# Refining an Antibody Interface on a YolD-like Family Protein

The target is a YolD-like family protein from Paenibacillus; the binder is an antibody Fv, a heavy and a light variable domain, with each chain numbered sequentially from its first residue.

Target sequence: MIRKVDKNLLKKVKCQVGNKSIVVRSKPQLSVVELQVIICAINKSIEDHSPLWLKVFYTNYDRVLHGIVMTADYQLQQIEFRNIRDQSEWVKIENILNII

Starting design: VH: DVQLQESGPSLVKPSQTLSLTCSVTGDVDRKDVWSWIRKFPGNRLEYMGYVAAKGSTNYNPSLKSRISITRDTSKNQYYLDLNSVTTEDTATYYCANYTGTYWGQGTLVTVSA VL: DIVLTQSPATLSVTPGNSVSLSCRASQSIEEYLHWYQQKSHESPRLLIKAADDLVSGIPSRFSGSGSGTDFTLSINSVETEDFGMYFCQQLYSFPATFGGGTKLEIK

Structure prediction before any mutation:
Amino acid sequence: MIRKVDKNLLKKVKCQVGNKSIVVRSKPQLSVVELQVIICAINKSIEDHSPLWLKVFYTNYDRVLHGIVMTADYQLQQIEFRNIRDQSEWVKIENILNII
Amino acid sequence: DVQLQESGPSLVKPSQTLSLTCSVTGDVDRKDVWSWIRKFPGNRLEYMGYVAAKGSTNYNPSLKSRISITRDTSKNQYYLDLNSVTTEDTATYYCANYTGTYWGQGTLVTVSA
Amino acid sequence: DIVLTQSPATLSVTPGNSVSLSCRASQSIEEYLHWYQQKSHESPRLLIKAADDLVSGIPSRFSGSGSGTDFTLSINSVETEDFGMYFCQQLYSFPATFGGGTKLEIK
């Protein structure tokens, strides 16, 4: 079970470059219950490799990833996710917003 | 490389259970998810359901009360049972892996009195 | 269920000409669409993964494009071996539904 860290991982931040303001998307905070649902679904998929649909936070926009959790890196709190292209990508658990 | 082969009866009577086996050989990925798909006369394809590595399943709601998909990991075999068949279940049945990279050759099952 | 509508239902073409086949989804499926070819008495053959990713071993005259709801399979300079049925399949939402198919036939 992954313990939630107390700090906000990403925030909406105004940055200035020259005379322009840049607005960076911030990740919504999840409740303890929402995180528990996500962690349980991930653990089930790690064990039985059942397909998952993950809504994942990205800088540009949220994405729905469809695939199978292959392995987990518990130190880095990320999963190796094999997508429908049969390619692996690493997804940080902190960026998973929902299981669909 | 992976090879799939469906086997089972080609003729089943109405109200009986249609039972098929998918045998998988070659460099089988034990983590893969295995699907059953059928093709009706007239070229309509229907995704029936899948079984994952530990036996977790998901079934098309149109079949949920009648379908069972199981596996025997030690034999690399995957099974379809479809209960209470009617002539509308006449189709060519395929097994495939989840992403559709590998398909069996298909087996025609006719449901007829 | 997500409905995939393929058009045209039948497409007649002279070998050497190029064609485009359409698949439209009833809602956005992002890029989660596969294209298959199926010839008579054969199993489906995966051509394109995730809208635009050509499968290894498939001739480069095949290509895919689109995202969201509108998808296209293109075949440059159709060869006689290309005639048969073409199906799209969405992998965005369970069950992973298929389109009704397009028959590519000799003109």

The structures here were computed, and every statement about binding is a reasonable guess drawn from a structure prediction model, not a laboratory measurement.

## Heavy chain CDR-H1 and CDR-H2

The first design combined two heavy-chain substitutions, D32L in CDR-H1 and N58L in CDR-H2. The pair was predicted to boost binding by a large margin, and it became the running best. In the starting design, heavy D32 only grazed target R82 and heavy N58 had no steady partner. Afterward L32 still had no lasting contact, but L58 packed against target W53. A greasy side chain suits a large aromatic surface, which probably helped, though the two changes were never separated. Elsewhere, light E30 gained a salt bridge with target R63, while heavy D29 lost its own with R82.

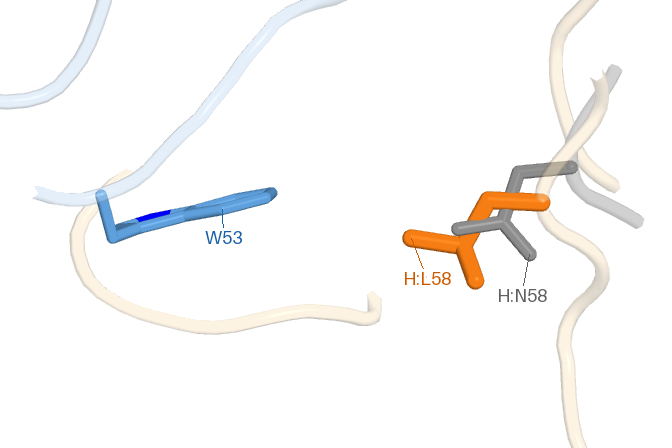
Heavy N58L beside target W53, with the old side chain in gray, the new one in orange and the target in blue. Here and below, any dashes link polar atoms that lie close in one sampled model; the discussion ignores those that don't recur across predictions.

## Heavy CDR-H3 and light CDR-L2

The next design paired heavy Y98F in CDR-H3 with light D53T in CDR-L2. It was much less likely to bind, by the model, so neither substitution was kept. Heavy Y98 had packed on target P51 and H66 and hydrogen-bonded to H66. Light D53 had formed a salt bridge with target R85. Phenylalanine keeps the aromatic ring but lacks the hydroxyl, so it cannot replace a hydrogen bond made through that group. The variant was not placed clearly enough to compare contacts, and this design alone could not say which change mattered.

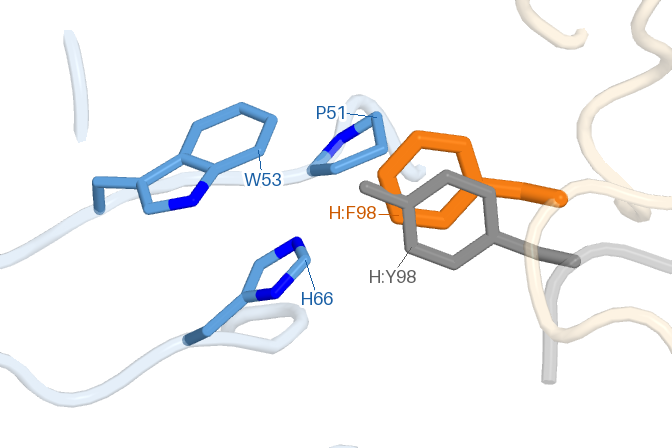
Heavy Y98F near target P51, W53 and H66.

Light D53T then returned, this time with heavy R30K in CDR-H1. The predicted effect was positive, a plain gain, and both substitutions were carried forward. Heavy residue 30 touched nothing steadily as arginine or as lysine, a swap that conserves positive charge. At light position 53, the salt bridge with target R85 gave way to a hydrogen bond and packing against the same residue. Threonine is small and polar, so it could plausibly stay engaged with R85 without a charge. Since D53T was acceptable in this company, suspicion for the previous design shifted toward heavy Y98F.

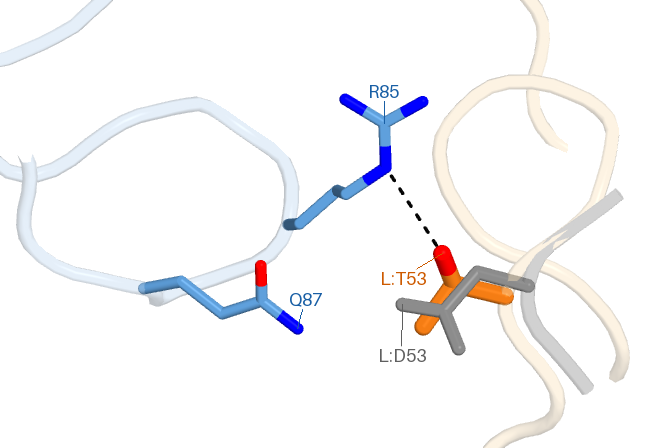
Light D53T near target R85 and Q87.

## Light CDR-L1 and the neighbouring heavy loops

Heavy S56H in CDR-H2 was next combined with light Y32F in CDR-L1. This design was far inferior by the score, and the running best stood. Heavy S56 had hydrogen-bonded to target D48; H56 merely brushed D48 and S50. Light Y32 had hydrogen-bonded to the backbone of target V64 while packing on V64 and I84. F32 kept the packing, and even extended it to L65 and H66, but lost the hydrogen bond. Heavy L58 also came away from W53. Lost polar contacts may explain the drop, but the shares of the two substitutions were unclear.

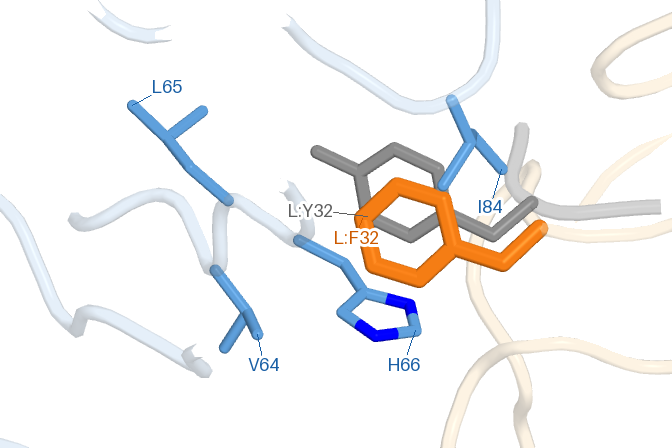
Light Y32F among target V64, L65, H66 and I84.

Another pair followed: heavy Y50V in CDR-H2 and light D52E in CDR-L2. The combination was predicted to be badly damaging and was dropped. Heavy Y50 had packed on target P51, and light D52 had held a salt bridge with target R85. Valine is smaller than tyrosine and not aromatic, so it probably offered P51 less surface. Glutamate keeps the negative charge of aspartate on a longer side chain. With no confident placement for the variant, the predictions could not divide the blame.

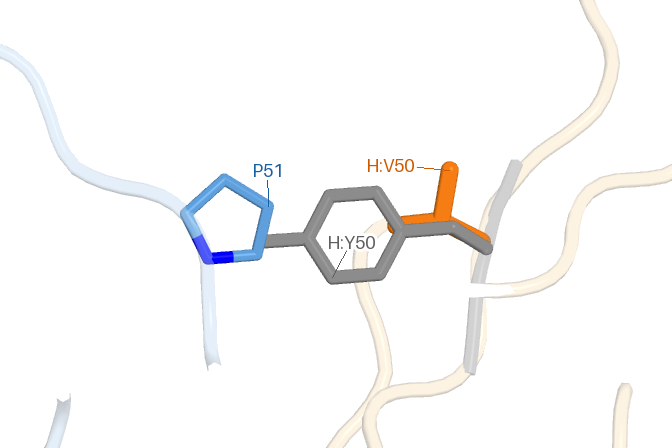
Heavy Y50V near target P51, with the variant laid onto the earlier design's pose.

Heavy Y98F then came back, now beside light E30D in CDR-L1. Predicted binding was again strongly diminished, and the running best did not change. Heavy Y98 still had its packing on target P51 and H66 and its hydrogen bond to H66 at stake, while light E30 had hydrogen-bonded to the backbone of target V64. Aspartate carries the same charge as glutamate but is shorter, so it may not have reached as well. Heavy Y98F had now featured in two poor designs with different partners, which strengthened the case against it without isolating it. The variant's own contacts could not be read with confidence.

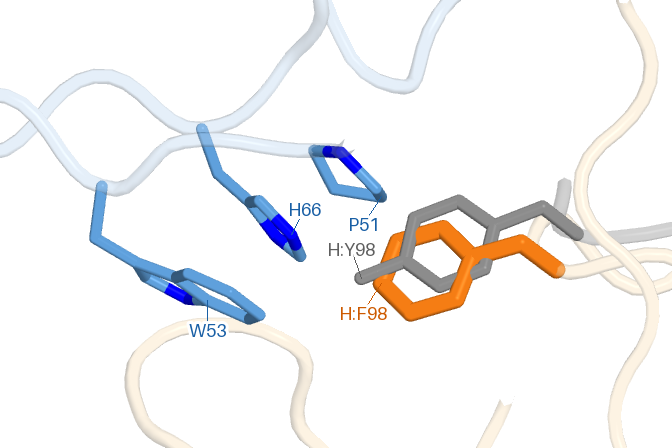
Heavy Y98F near target P51, W53 and H66, from the design that also carried light E30D.

Light Y32F was next tested alone. It was much less likely to bind, by the model, and was not adopted. This design isolated the substitution: F32 still packed on target V64 and I84, and added H66, yet the hydrogen bond to the backbone of V64 was gone. The likeliest reading is that the tyrosine's hydroxyl mattered more than additional greasy contact. The disturbance also spread, as light E30 lost its hydrogen bond to V64's backbone and heavy L58 lost its packing on W53.

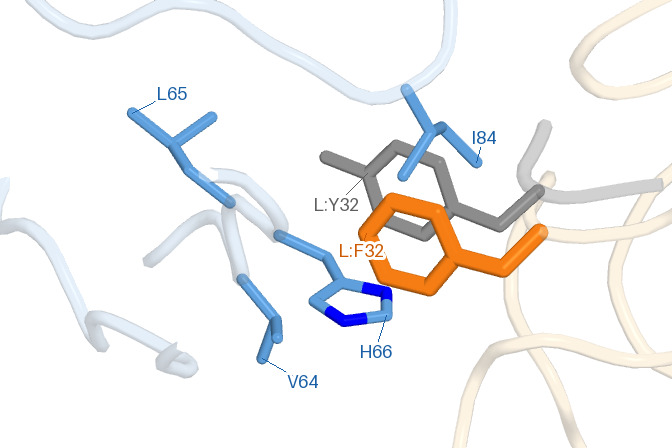
Light Y32F, as a single substitution, near target V64, L65, H66 and I84.

## The light chain around target R85 and W53

One design joined heavy T101D in CDR-H3 to light A50F in CDR-L2. It was inferior by the score, a plain rather than a large loss, and the running best was retained. Heavy T101 had only grazed target D86, and D101 found no steady contact; two negative charges near each other would be expected to repel. Light F50 still packed on target I84 and R85, but the backbone hydrogen bond that A50 had made to R85 disappeared. Heavy T99 also let go of D86. Either substitution could have contributed.

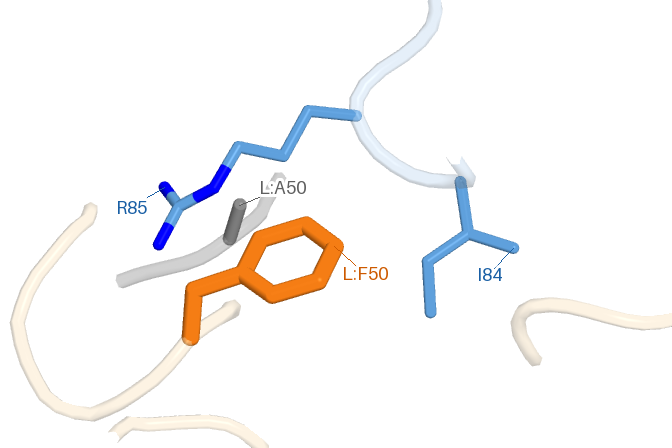
Light A50F near target I84 and R85.

Light E31P in CDR-L1 and light F94Y in CDR-L3 were then introduced together. Their predicted effect was strongly negative, and neither was carried forward. Light E31 had formed salt bridges with target R63 and R85, whereas P31 only skimmed R85. Proline has no charge to offer two arginines, a likely reason for the decline. At position 94, tyrosine packed on target W53 just as phenylalanine had, although heavy L58 lost its own contact there.

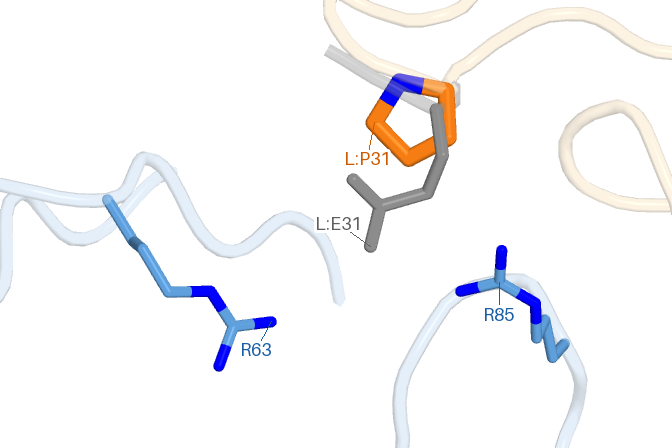
Light E31P near target R63 and R85.

Light F94Y was also examined by itself. It was predicted to be tolerated, with binding essentially unchanged, and the running best kept its phenylalanine. Both side chains are aromatic and both packed on target W53, which fits the neutral result. The comparison also made light E31P the more probable source of the previous design's trouble.

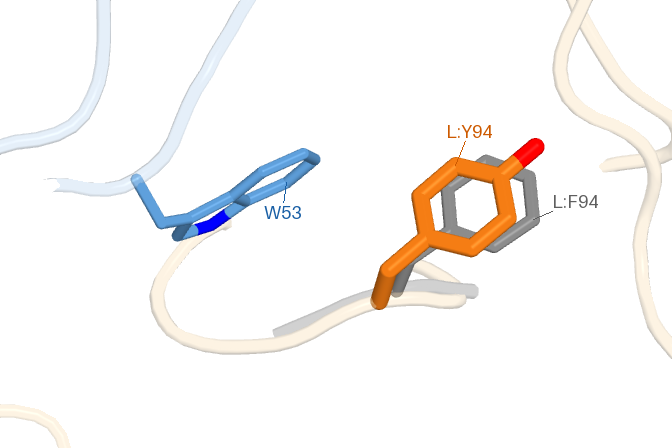
Light F94Y against target W53.

Heavy S56G in CDR-H2 accompanied light A50L in CDR-L2 in the next design. Together they were predicted to diminish binding severely, so the running best remained in place. Heavy S56 had hydrogen-bonded to target D48; glycine, having no side chain to do so, scarcely met it. Light L50 kept its packing on target I84 and R85 but, like F50 before it, lacked the backbone hydrogen bond to R85. Heavy T99 again lost its contacts with D86. The loss of polar contacts is a plausible cause, but its main source was not isolated.

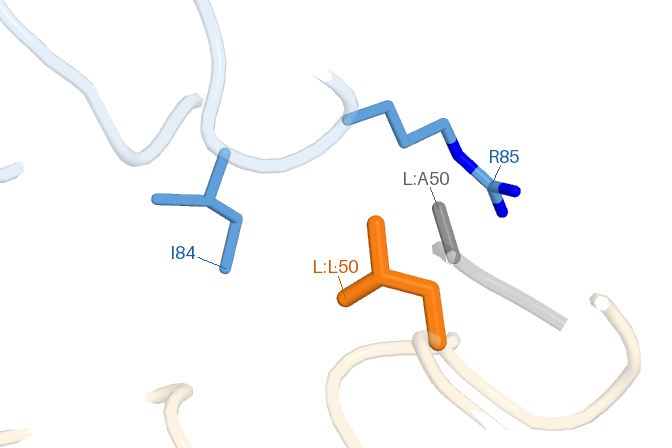
Light A50L near target I84 and R85.

## Heavy CDR-H2 beside target D48

Heavy A53Y in CDR-H2 was made on its own. It was superior by the score, a plain improvement, and became the running best. Heavy A53 had met target D48 through a hydrogen bond between the two backbones. Y53 preserved that bond and added side-chain packing on D48, while neighbouring heavy A52 also came to pack there. Tyrosine's larger surface probably accounts for the benefit, since the original backbone contact was not sacrificed.

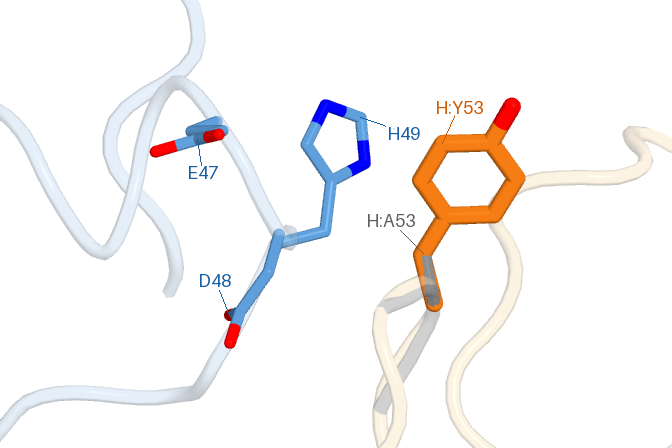
Heavy A53Y near target E47, D48 and H49.

The new tyrosine was then altered in a design carrying heavy Y53F and light F94L. This pair was predicted to be highly damaging, and Y53 and F94 both stayed. Heavy F53 kept its backbone hydrogen bonding to, and packing on, target D48, so its local contacts do not explain the fall. Light L94 still packed on target W53, though without an aromatic ring. Farther away, heavy L58 lost W53 and heavy T99 lost D86. Which substitution set off these changes is unknown.

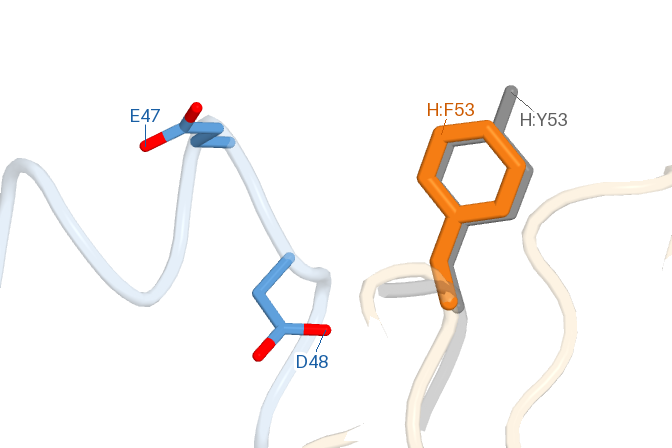
Heavy Y53F near target E47 and D48.

## The centre: light CDR-L3 and heavy CDR-H3

Light L91Y in CDR-L3 was tried alone. By the model it was far less likely to bind, and the running best was kept. Light L91 had made a backbone hydrogen bond to target H66 and packed on H66 and I84. Y91 retained the H66 contacts and gained a backbone hydrogen bond to W53, but gave up I84. Tyrosine is bulkier and more polar than leucine, perhaps a poorer match for isoleucine. Heavy S56 also lost K44, and heavy T99 lost D86.

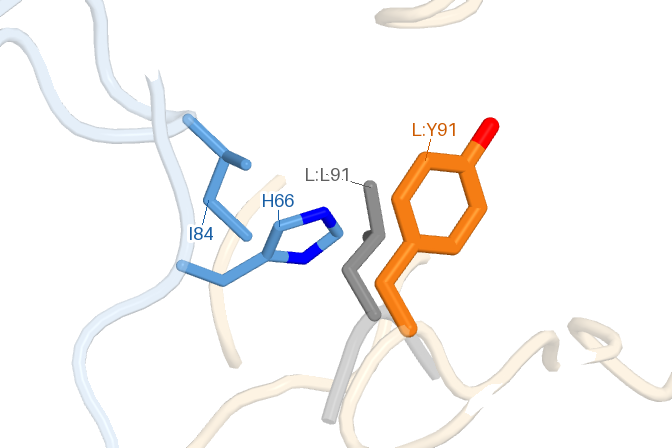
Light L91Y near target H66 and I84.

Last came heavy Y98G in CDR-H3, again a single substitution. It was predicted to be severely damaging and was not adopted. Heavy Y98 had packed on target P51 and H66 and hydrogen-bonded to H66. Glycine has no side chain to supply any of this, which probably explains the result, although the variant was not confidently placed.

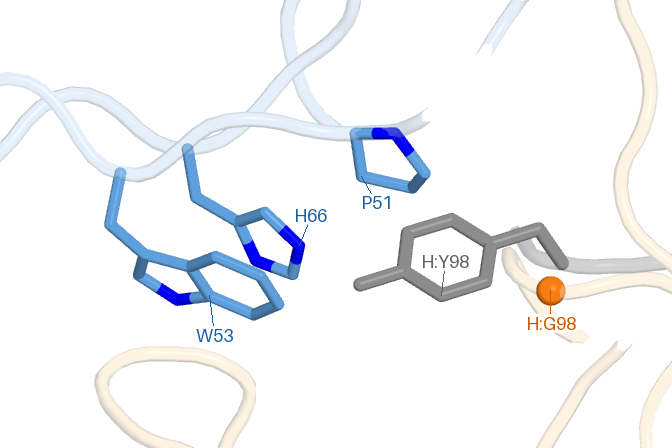
Heavy Y98G near target P51, W53 and H66.

## What this target wants from a binder

The best design overall was therefore the one with heavy A53Y, built on heavy R30K, D32L and N58L and light D53T. It was predicted to be far superior to the starting design.

Final design: VH: DVQLQESGPSLVKPSQTLSLTCSVTGDVDKKLVWSWIRKFPGNRLEYMGYVAYKGSTLYNPSLKSRISITRDTSKNQYYLDLNSVTTEDTATYYCANYTGTYWGQGTLVTVSA VL: DIVLTQSPATLSVTPGNSVSLSCRASQSIEEYLHWYQQKSHESPRLLIKAADTLVSGIPSRFSGSGSGTDFTLSINSVETEDFGMYFCQQLYSFPATFGGGTKLEIK

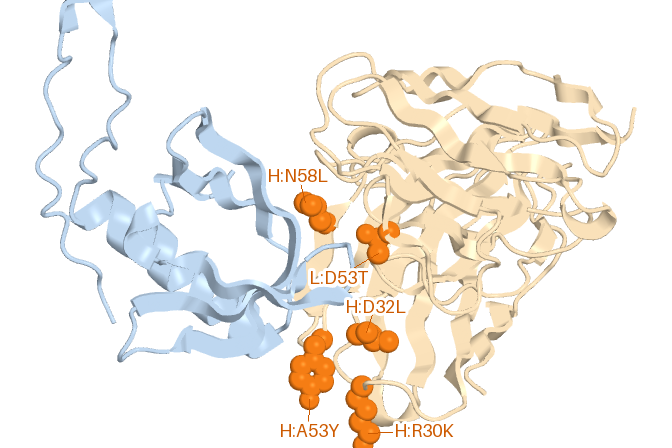
The whole final complex, with the target in pale blue, the binder in pale orange and the side chains that differ from the start as orange spheres.

The predictions favor a tyrosine at heavy 98, where packing on target P51 and H66 is joined by a hydrogen bond to H66. Glycine alone fared very badly, and phenylalanine did so in two pairings. They also favor tyrosine at light 32, where phenylalanine alone was damaging despite good packing, and leucine at light 91, facing H66 and I84.

Beside D48, tyrosine at heavy 53 improved on alanine; the case against phenylalanine there is uncertain, because light F94L came with it. Serine at heavy 56 looks worth keeping for its polar contacts, though its replacements were tested only in pairs. Against W53, the predictions favor leucine at heavy 58, with the caveat that it arrived alongside D32L, and an aromatic residue at light 94, where phenylalanine and tyrosine were equivalent.

Around R63 and R85, an acidic residue at light 31 appears valuable, while threonine at light 53 was acceptable without a charge. Small alanine at light 50 seems preferable to phenylalanine or leucine, again judged only from pairs. Above all, the predictions advise against trading a polar contact for greasy bulk alone.